How do you grip a protein surface where greasy side chains lie right beside charged ones? Covering a hydrophobic patch releases water, but covering a charge costs energy unless the binder supplies a partner. That is the problem posed by our target, a putative Mog1 protein from Sarcocystidae.

Here is the target: MVRVPLFGGAMACQLPDTFKDVSTIRQVPDNQEVFMDMSSERSVVIEIVEYQENVSDGDASRFFFCDLAKENGATDAQLSSSFIWKDEPRIPISERHVVIVAKGVQQLRQDGTKRVPVEMAIIRVPGHNAEILISLYGEPSDGEPDASKVDAEDSVVFEQLIGAFVITDYSLFV

And here is our starting minibinder, 82 residues long: MTNEELYKAYLKLSDEQKKEYEAYKDLIYDFFFGRKKEYKKAPKIVAIKEGERQGEVRKLSEEEQDLNFWFEMLGHFLKKIS

Co-folded model of the target and the binder:
């Protein structure tokens, strides 16, 4: 796991050193950071969007997970668990924020044969009209995932990514 | 591998494998750079300095960037099927 600067250094996280910044290959939207693991079919997308004031903290996991599935063109999406993350990222001071985790599976193949595990963090920053959405896409599988074969490595990576996430310069928000 | 080596390896693929590669590449392209819903438009962000994140890639034409992507994904695809 290495420290990775985000959005010109205004944020940071940690990723395995096998992840490549996709913006070095082809331009990505200015509100996104996109990383692809060059040793697997894993990827991470970090996106800053406008705060959704009509979505309660209790509804946020379902709202954003389902919306992500629609954006991905998923033919099916199953939210398996969601919870409020108690080990908050290092954020300097007084800004109220909530970190919500959503975990599930999305079918991202046109014929519906590939199921992709998705772990998503929703970092709500209403004081700056922002939500920071962090998504880890795991290895695709054929057919239904076997619960006894849950990929513990992806869960460790996700927890380390989220636990190391920090906003160091709030002036990036208007 | 150099882009020349990658291209020679691509030419040795079966017609079926070439189709699989093109489908793989197109799926990943659409996933990262395809159509996204606009409700998620970025908030106004002042501290992100335009151009600093994307370095030399911004100087490339769309065609050059697409070629970069084509070769990068080919390298990944070839490792996957090896």
């Amino acid at each position: 796991m290495v420290r990775v600067p985000l959005f010109g250094g205004a944020m940071a996280c940690q990723l395995p050193d096998t992840f490549k910044d996709v913006s070095t290959i082809r331009q990505v939207p200015d509100n996104q950071e996109v990383f692809m693991d060059m040793s697997s079919e894993r990827s991470v997308v970090i996106e800053i969007v406008e705060y959704q004031e009509n979505v309660s903290d209790g509804d946020a996991s379902r709202f954003f997970f389902c919306d992500l599935a629609k954006e991905n063109g998923a033919t099916d999406a199953q939210l398996s668990s969601s919870f409020i993350w108690k080990d908050e990222p290092r954020i300097p001071i007084s800004e109220r924020h909530v970190v919500i985790v959503a975990k599930g599976v999305q079918q991202l193949r046109q014929d519906g044969t590939k199921r992709v595990p998705v772990e998503m963090a929703i970092i709500r920053v209403p004081g700056h009209n922002a939500e920071i959405l962090i998504s880890l896409y795991g290895e695709p599988s054929d057919g239904e995932p076997d619960a006894s074969k849950v990929d513990a490595e992806d869960s460790v990576v996700f927890e380390q990514l989220i636990g190391a996430f920090v906003i160091t310069d709030y002036s990036l928000f208007v | 591998m150099t882009n020349e080596e990658l291209y020679k390896a691509y030419l040795k693929l079966s017609d079926e494998q070439k189709k699989e590669y093109e489908a793989y590449k197109d799926l990943i392209y659409d996933f990262f750079f395809g159509r996204k819903k606009e409700y998620k438009k970025a908030p106004k962000i002042v501290a992100i300095k335009e151009g600093e994140r994307q370095g030399e890639v911004r100087k490339l034409s769309e065609e050059e960037q697409d070629l970069n992507f084509w070769f990068e994904m080919l390298g990944h695809f070839l490792k996957k099927i090896s």

Every structure and binding change here is computed by a model that judges predicted interfaces, and none is measured. Each round ranks a variant against the best design so far. Mutations are always in the binder, and the residues they contact are the target's.

When Y29V+K36V is introduced into the starting design, predicted binding is weakened. Y29, in binder helix 2, lies against target R26 and hydrogen-bonds to it, whereas valine finds no steady partner. Loop position 36 trades target E71 for P29, and binder Y39 lets go of target D67. Shortening either side chain could be responsible, and we keep the start.

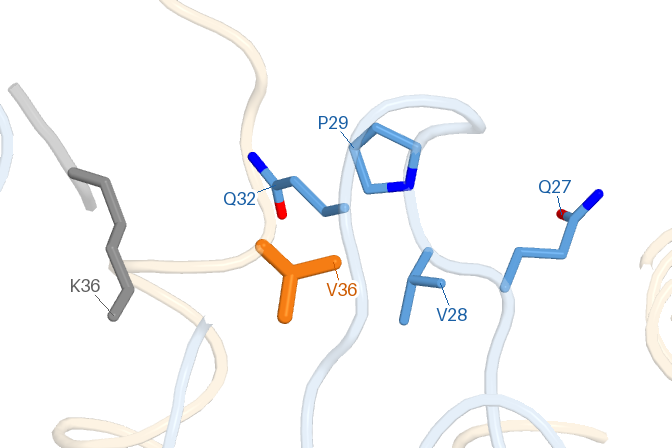
K36V, with the old binder laid onto the new pose, shows the old side chain in gray, the new in orange, and target Q27, V28, P29 and Q32 in blue. The close-ups each come from a single predicted structure, whose polar contacts are dashed; the description keeps to bonds found in a majority of the models.

The V57Q+Q65H mutations severely compromise predicted affinity. Binder V57, in a loop, rests on target T24, I25 and R26, while Q65, in helix 4, hydrogen-bonds to the backbone of target Q27. Both mutations may disturb the hold on this one stretch, but the model cannot place the variant reliably, so we have no new contacts to read.

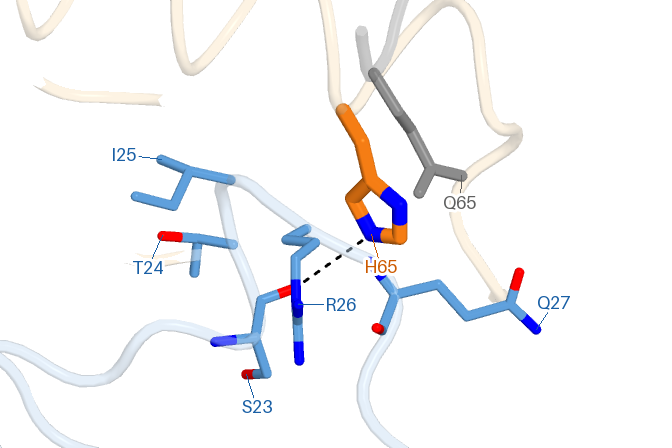
Q65H is shown beside target residues S23 through Q27.

The K41L+E72F variant is also built from the start, and it is predicted to be the stronger binder. In helix 4, E72 forms a salt bridge with target K20 but also lies against hydrophobic I25 and M38. Phenylalanine gives up the bridge, keeps those neighbours and adds M36, plausibly a better match for a greasy patch. Loop residue L41 makes no steady contact, though we cannot separate its effect. Both mutations carry forward.

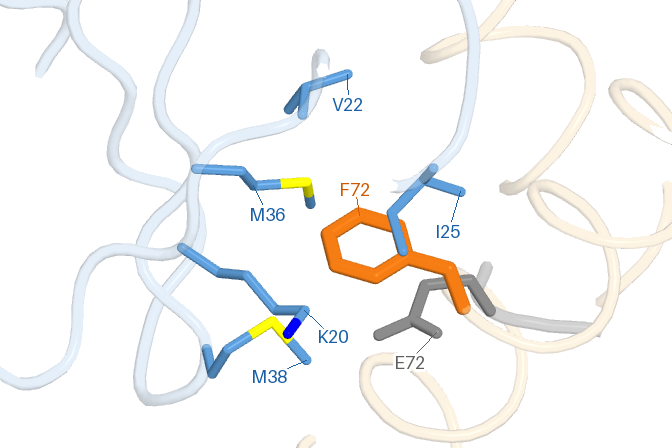
E72F is shown among target K20, I25, M36 and M38.

A quick look at I45Y+F72D: it seems to hurt predicted binding badly. Aspartate restores the salt bridge with target K20 but leaves both methionines, suggesting that the charge pair is a poor substitute for nonpolar contact. In helix 3, position 45 loses its faint touch on target N31. The binder also shifts, and its Y29 releases target R26. We keep neither mutation.

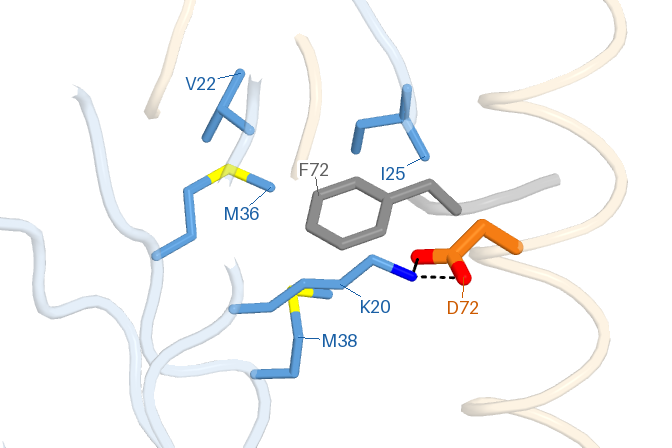
F72D is shown with target K20, I25, M36 and M38.

In this model, F31I+F72V appears to leave the binder better at binding the target. In helix 2, position 31 keeps target Y137 and exchanges polar N72 for L108, a natural neighbour for isoleucine. Valine at 72 touches only target I25. With two rings gone, the binder repositions, bringing its L27 onto target L108 and its F32 onto target V22. The gain may come from that overall fit, and we carry both forward.

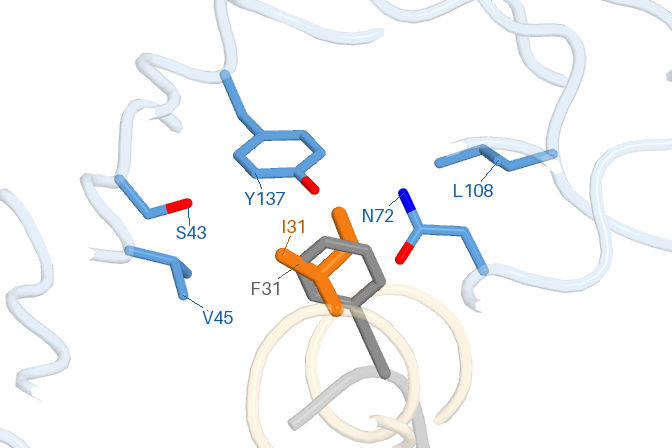
F31I is shown near target N72, L108 and Y137.

When Y39L+Q54M is introduced into the best design so far, predicted binding is greatly weakened. By now, binder loop residue Y39 nestles among target residues including I48, V49 and F173, and hydrogen-bonds to the backbone of H128 and N129. Q54, in helix 3, bonds to the backbone of target V28. Neither replacement has the polar group used in those bonds, neither holds a steady contact, and the pose moves.

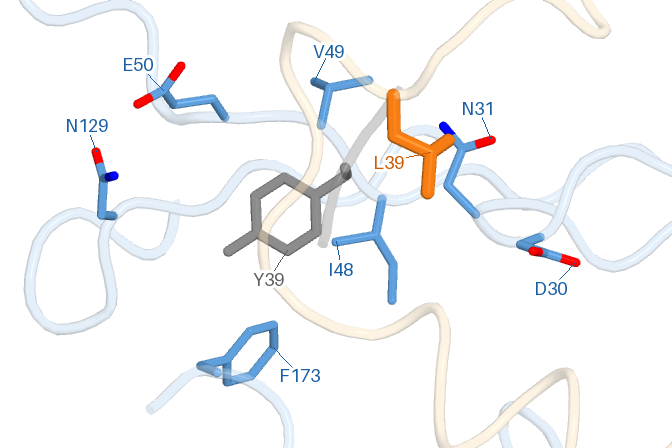
Y39L is shown with target N31, I48, V49, N129 and F173.

The L27M+R53T mutations boost predicted affinity. In helix 2, L27 touches target L108 and P140. Methionine, longer and more flexible, keeps both and also reaches R109 and K114, while binder E20 gains a salt bridge to target R109. In helix 3, position 53 surrenders its bridge to target D21 and only grazes S23. Methionine's reach is a plausible explanation, but the mutations arrive together, and both stay.

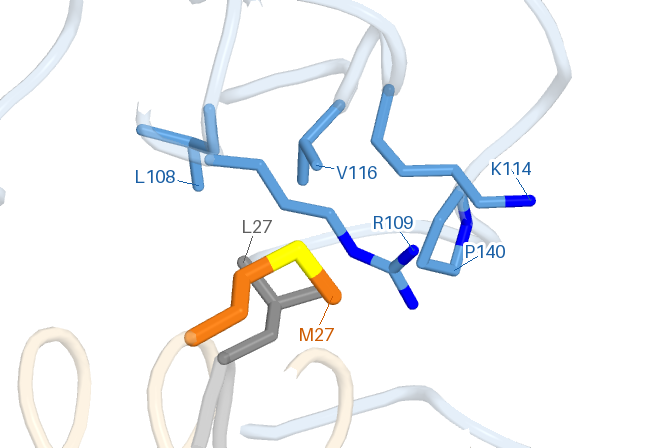
L27M is shown against target L108, R109, K114 and P140.

The I48S+V72I variant, built on that design, is modelled as much the weaker binder. Serine removes the contact that position 48, in helix 3, makes with target G8. Isoleucine at 72 touches target I25 just as valine does, so its extra carbon finds no new partner. Binder R35 also loses its hold on target Q32 and L68. We cannot assign the damage to one mutation.

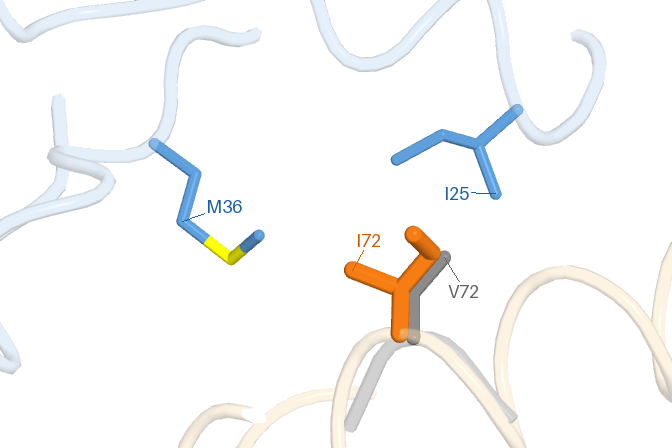
V72I is shown next to target I25 and M36.

A quick look at I31H+R35N: it seems to hurt computed binding severely. Binder loop residue R35 stretches along target Q32, E47, L68 and E71 and hydrogen-bonds to N72. The much shorter asparagine holds none of these. Histidine at 31 gains a hydrogen bond to target S43 but leaves L108, and the binder shifts. One new polar bond apparently cannot repay so much lost contact.

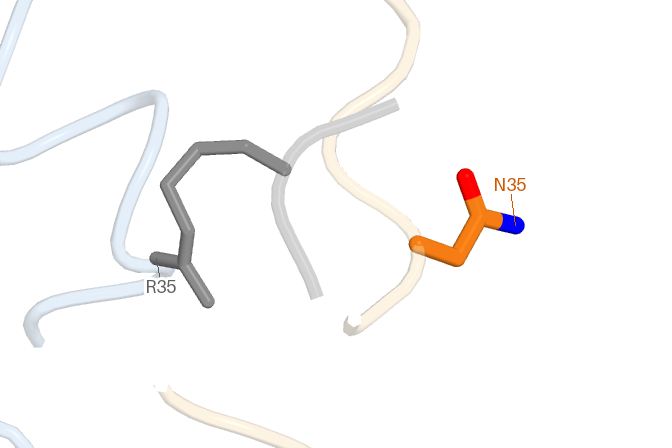
R35N is shown with the old binder laid onto the new pose and no target residue near enough to draw.

In this model, E20D+Y29Q appears to leave the binder no better or worse at binding. Aspartate, in helix 2, preserves the salt bridge to target R109. Glutamine only brushes target R26, giving up the tyrosine's hydrogen bond and packing. So Y29 looks dispensable in this setting, which cautions us against blaming it alone for the first round. The best design so far stands.

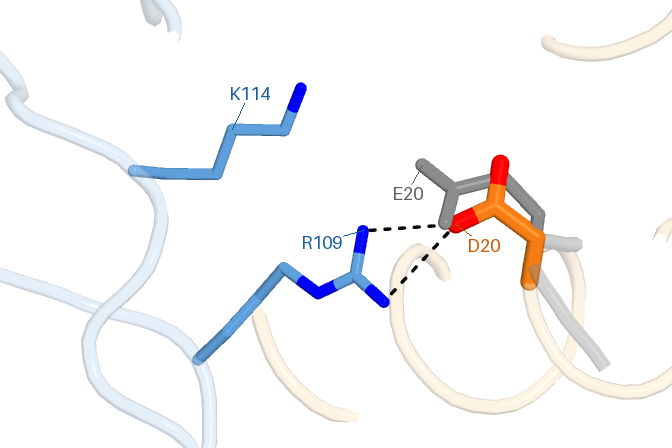
E20D is shown with target R109 and K114.

When E20Q+L41I is introduced, predicted binding is left essentially unchanged. Neutral glutamine loses the bridge to target R109. Isoleucine settles onto target N31 and L172, which leucine only skims. Either a small loss and a small gain cancel, or neither contact matters much, and we adopt neither mutation.

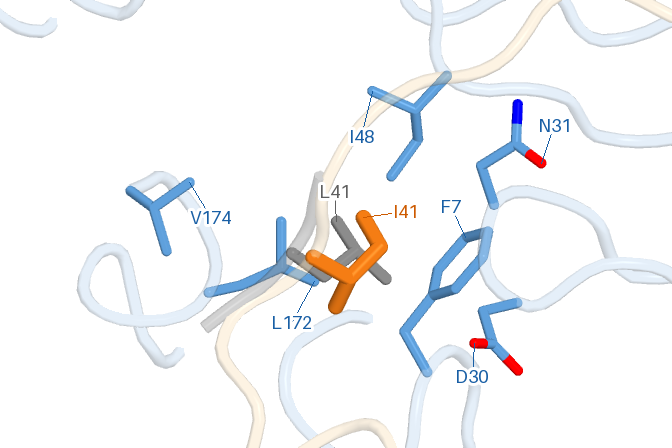
L41I is shown near target F7, N31, L172 and V174.

The L41Y+V72F mutations sharply compromise predicted affinity. Phenylalanine regains target K20, M36 and M38, and Y41 makes a backbone-to-backbone hydrogen bond with target E50. But the binder moves, and its R35 loses the backbone bond to target Q32. Perhaps fitting both rings costs more across the interface than they earn locally.

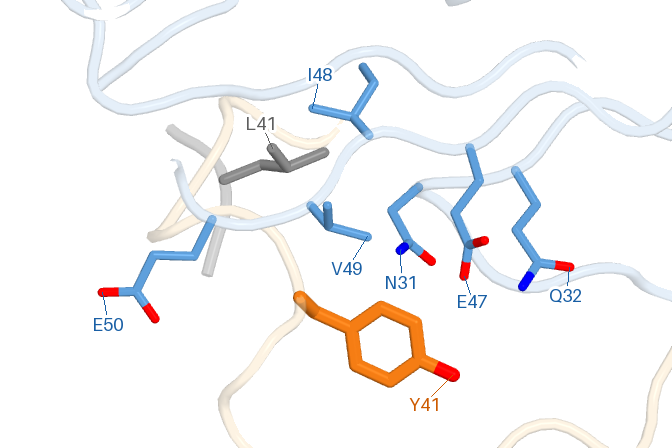
L41Y is shown near target N31, I48, V49 and E50, with the old binder laid onto the new pose.

The F32I+R35P variant is built from the best design so far and is predicted to be by far the weaker binder. In helix 2, isoleucine keeps the ring's hydrophobic partners, target V22, V34 and M36, but loses S43. Proline reduces the arginine's whole network to a glancing contact with target E71. It also restricts the backbone and lacks an amide hydrogen, so it may reshape the loop, consistent with the altered pose.

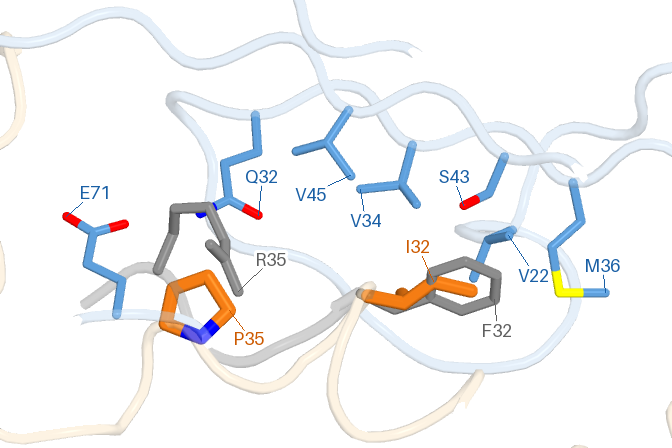
F32I+R35P is shown with target V22, Q32, V34, M36, S43 and E71.

A quick look at R35H+V57T: it seems binding-neutral in the prediction. Histidine keeps the backbone bond to target Q32, hydrogen-bonds to E47 and N72, and still lies against E71. Position 35 may therefore need polar reach, which asparagine and proline fail to supply, more than arginine itself. Threonine, about the size of valine, stays on target R26 and bonds to the backbone of S23 and T24. Neither is carried forward.

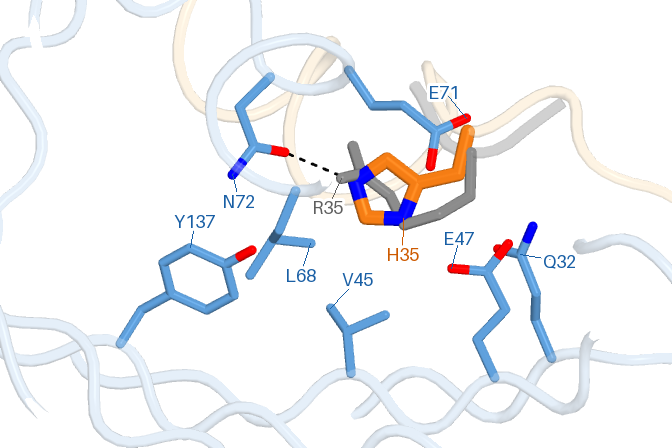
R35H is shown among target Q32, E47, L68, E71 and N72.

In this model, A23S+L41P appears to leave the binder far worse at binding. A23, in helix 2, rests against target R109, whereas serine just grazes Q110 and D111. Proline at 41 makes only faint contacts, as leucine does. Binder E20 and R35 also lose their bonds to target R109 and Q32, respectively. A stiffened loop might contribute, but the local contacts hardly explain so large a drop.

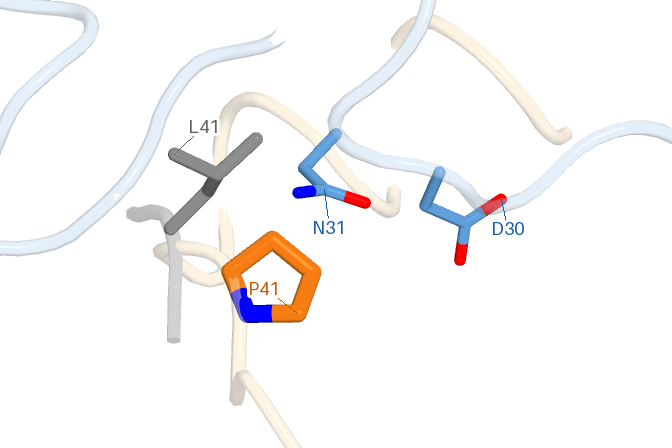
L41P is shown beside target D30 and N31, with the old binder laid onto the new pose.

When A42N+V72F is introduced, modelled binding stays about the same. In the binder's loop, asparagine keeps alanine's backbone bond to target L172, adds a bond to the backbone of S171 and touches V174. Phenylalanine again covers the target's methionines, but binder K44 loses target D169 and S171. So a ring at 72 can be tolerated, depending on its company. We keep A42 and V72.

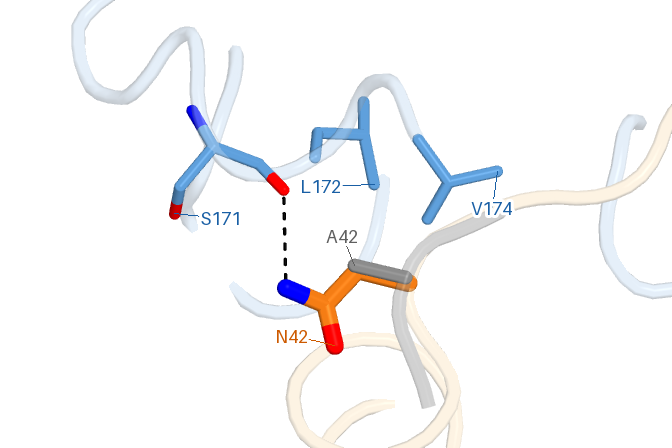
A42N is shown with target S171, L172 and V174.

The A23Q+F32Y mutations heavily compromise predicted affinity. Both add hydrogen bonds: glutamine to target Q110 and D111, and tyrosine to target S43. Yet position 23 leaves target R109, the ring at 32 leaves target V22, and binder R35 loses target Q32 and L68. Polar groups must shed water to make such bonds, so the gains may be too small to cover the lost packing.

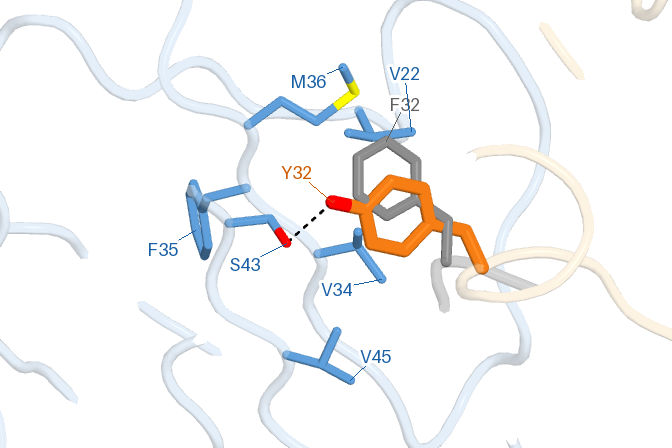
F32Y is shown against target V22, V34, M36 and S43.

The E20D+M73R variant is built from the best design so far and is computed to be much the weaker binder. In helix 4, arginine still touches target M36, but it brings a charge to a hydrophobic contact. Aspartate at 20 this time loses target R109. Since E20D is tolerated alongside Y29Q, suspicion falls on M73R, though it is never tested alone.

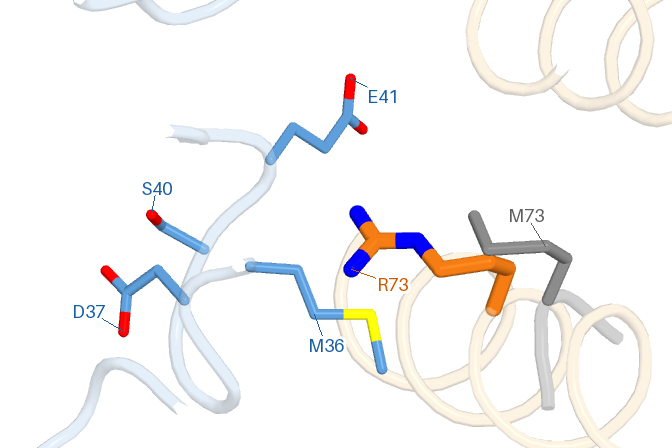
M73R is shown near target M36, D37, S40 and E41.

The best design overall is therefore the one from round seven. It carries L27M+F31I+K41L+R53T+E72V relative to the start, ranks far above it in predicted binding, and has a confidently modelled interface.

Here is its sequence: MTNEELYKAYLKLSDEQKKEYEAYKDMIYDIFFGRKKEYKLAPKIVAIKEGETQGEVRKLSEEEQDLNFWFVMLGHFLKKIS

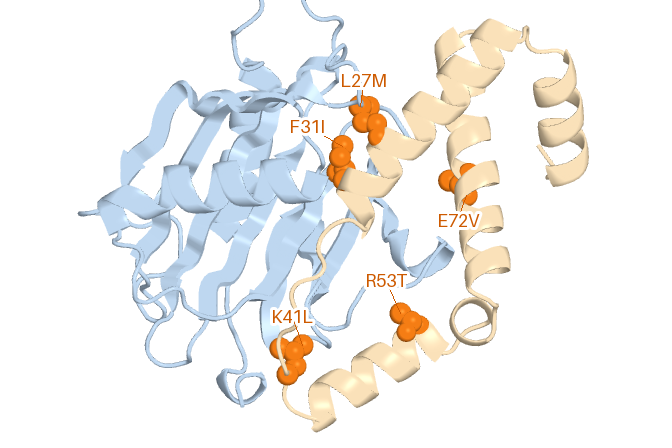
The whole final complex shows the target in pale blue, the binder in pale orange, and side chains that differ from the start as orange spheres.

So what does this target want? Remembering that every mutation comes paired with another, we can say that the predictions favor well-fitted nonpolar side chains on two binder helices. In helix 2, that means methionine at 27 and isoleucine at 31 around target L108, phenylalanine at 32 on target V22, V34 and M36, and a small alanine at 23. In helix 4, it means methionine at 73 on target M36 and valine at 72 on target I25, with phenylalanine sometimes acceptable there.

Between those helices, they favor tyrosine at 39 to combine packing with bonds to the target's backbone, arginine or histidine at 35 to reach target E47 and N72, leucine or isoleucine at 41, and isoleucine at 48. Around target R26, they favor a compact valine or threonine at 57, with glutamine retained at 65. The binder's charge at 20 and ring at 29 look negotiable.

The predictions go against variants that put charge at 72 or 73, proline at 35 or 41, or new hydrogen bonds where hydrophobic packing used to be. Above all, they favor side chains that fit their own patch while leaving the contacts of the binder's loop around 35 and 39 intact.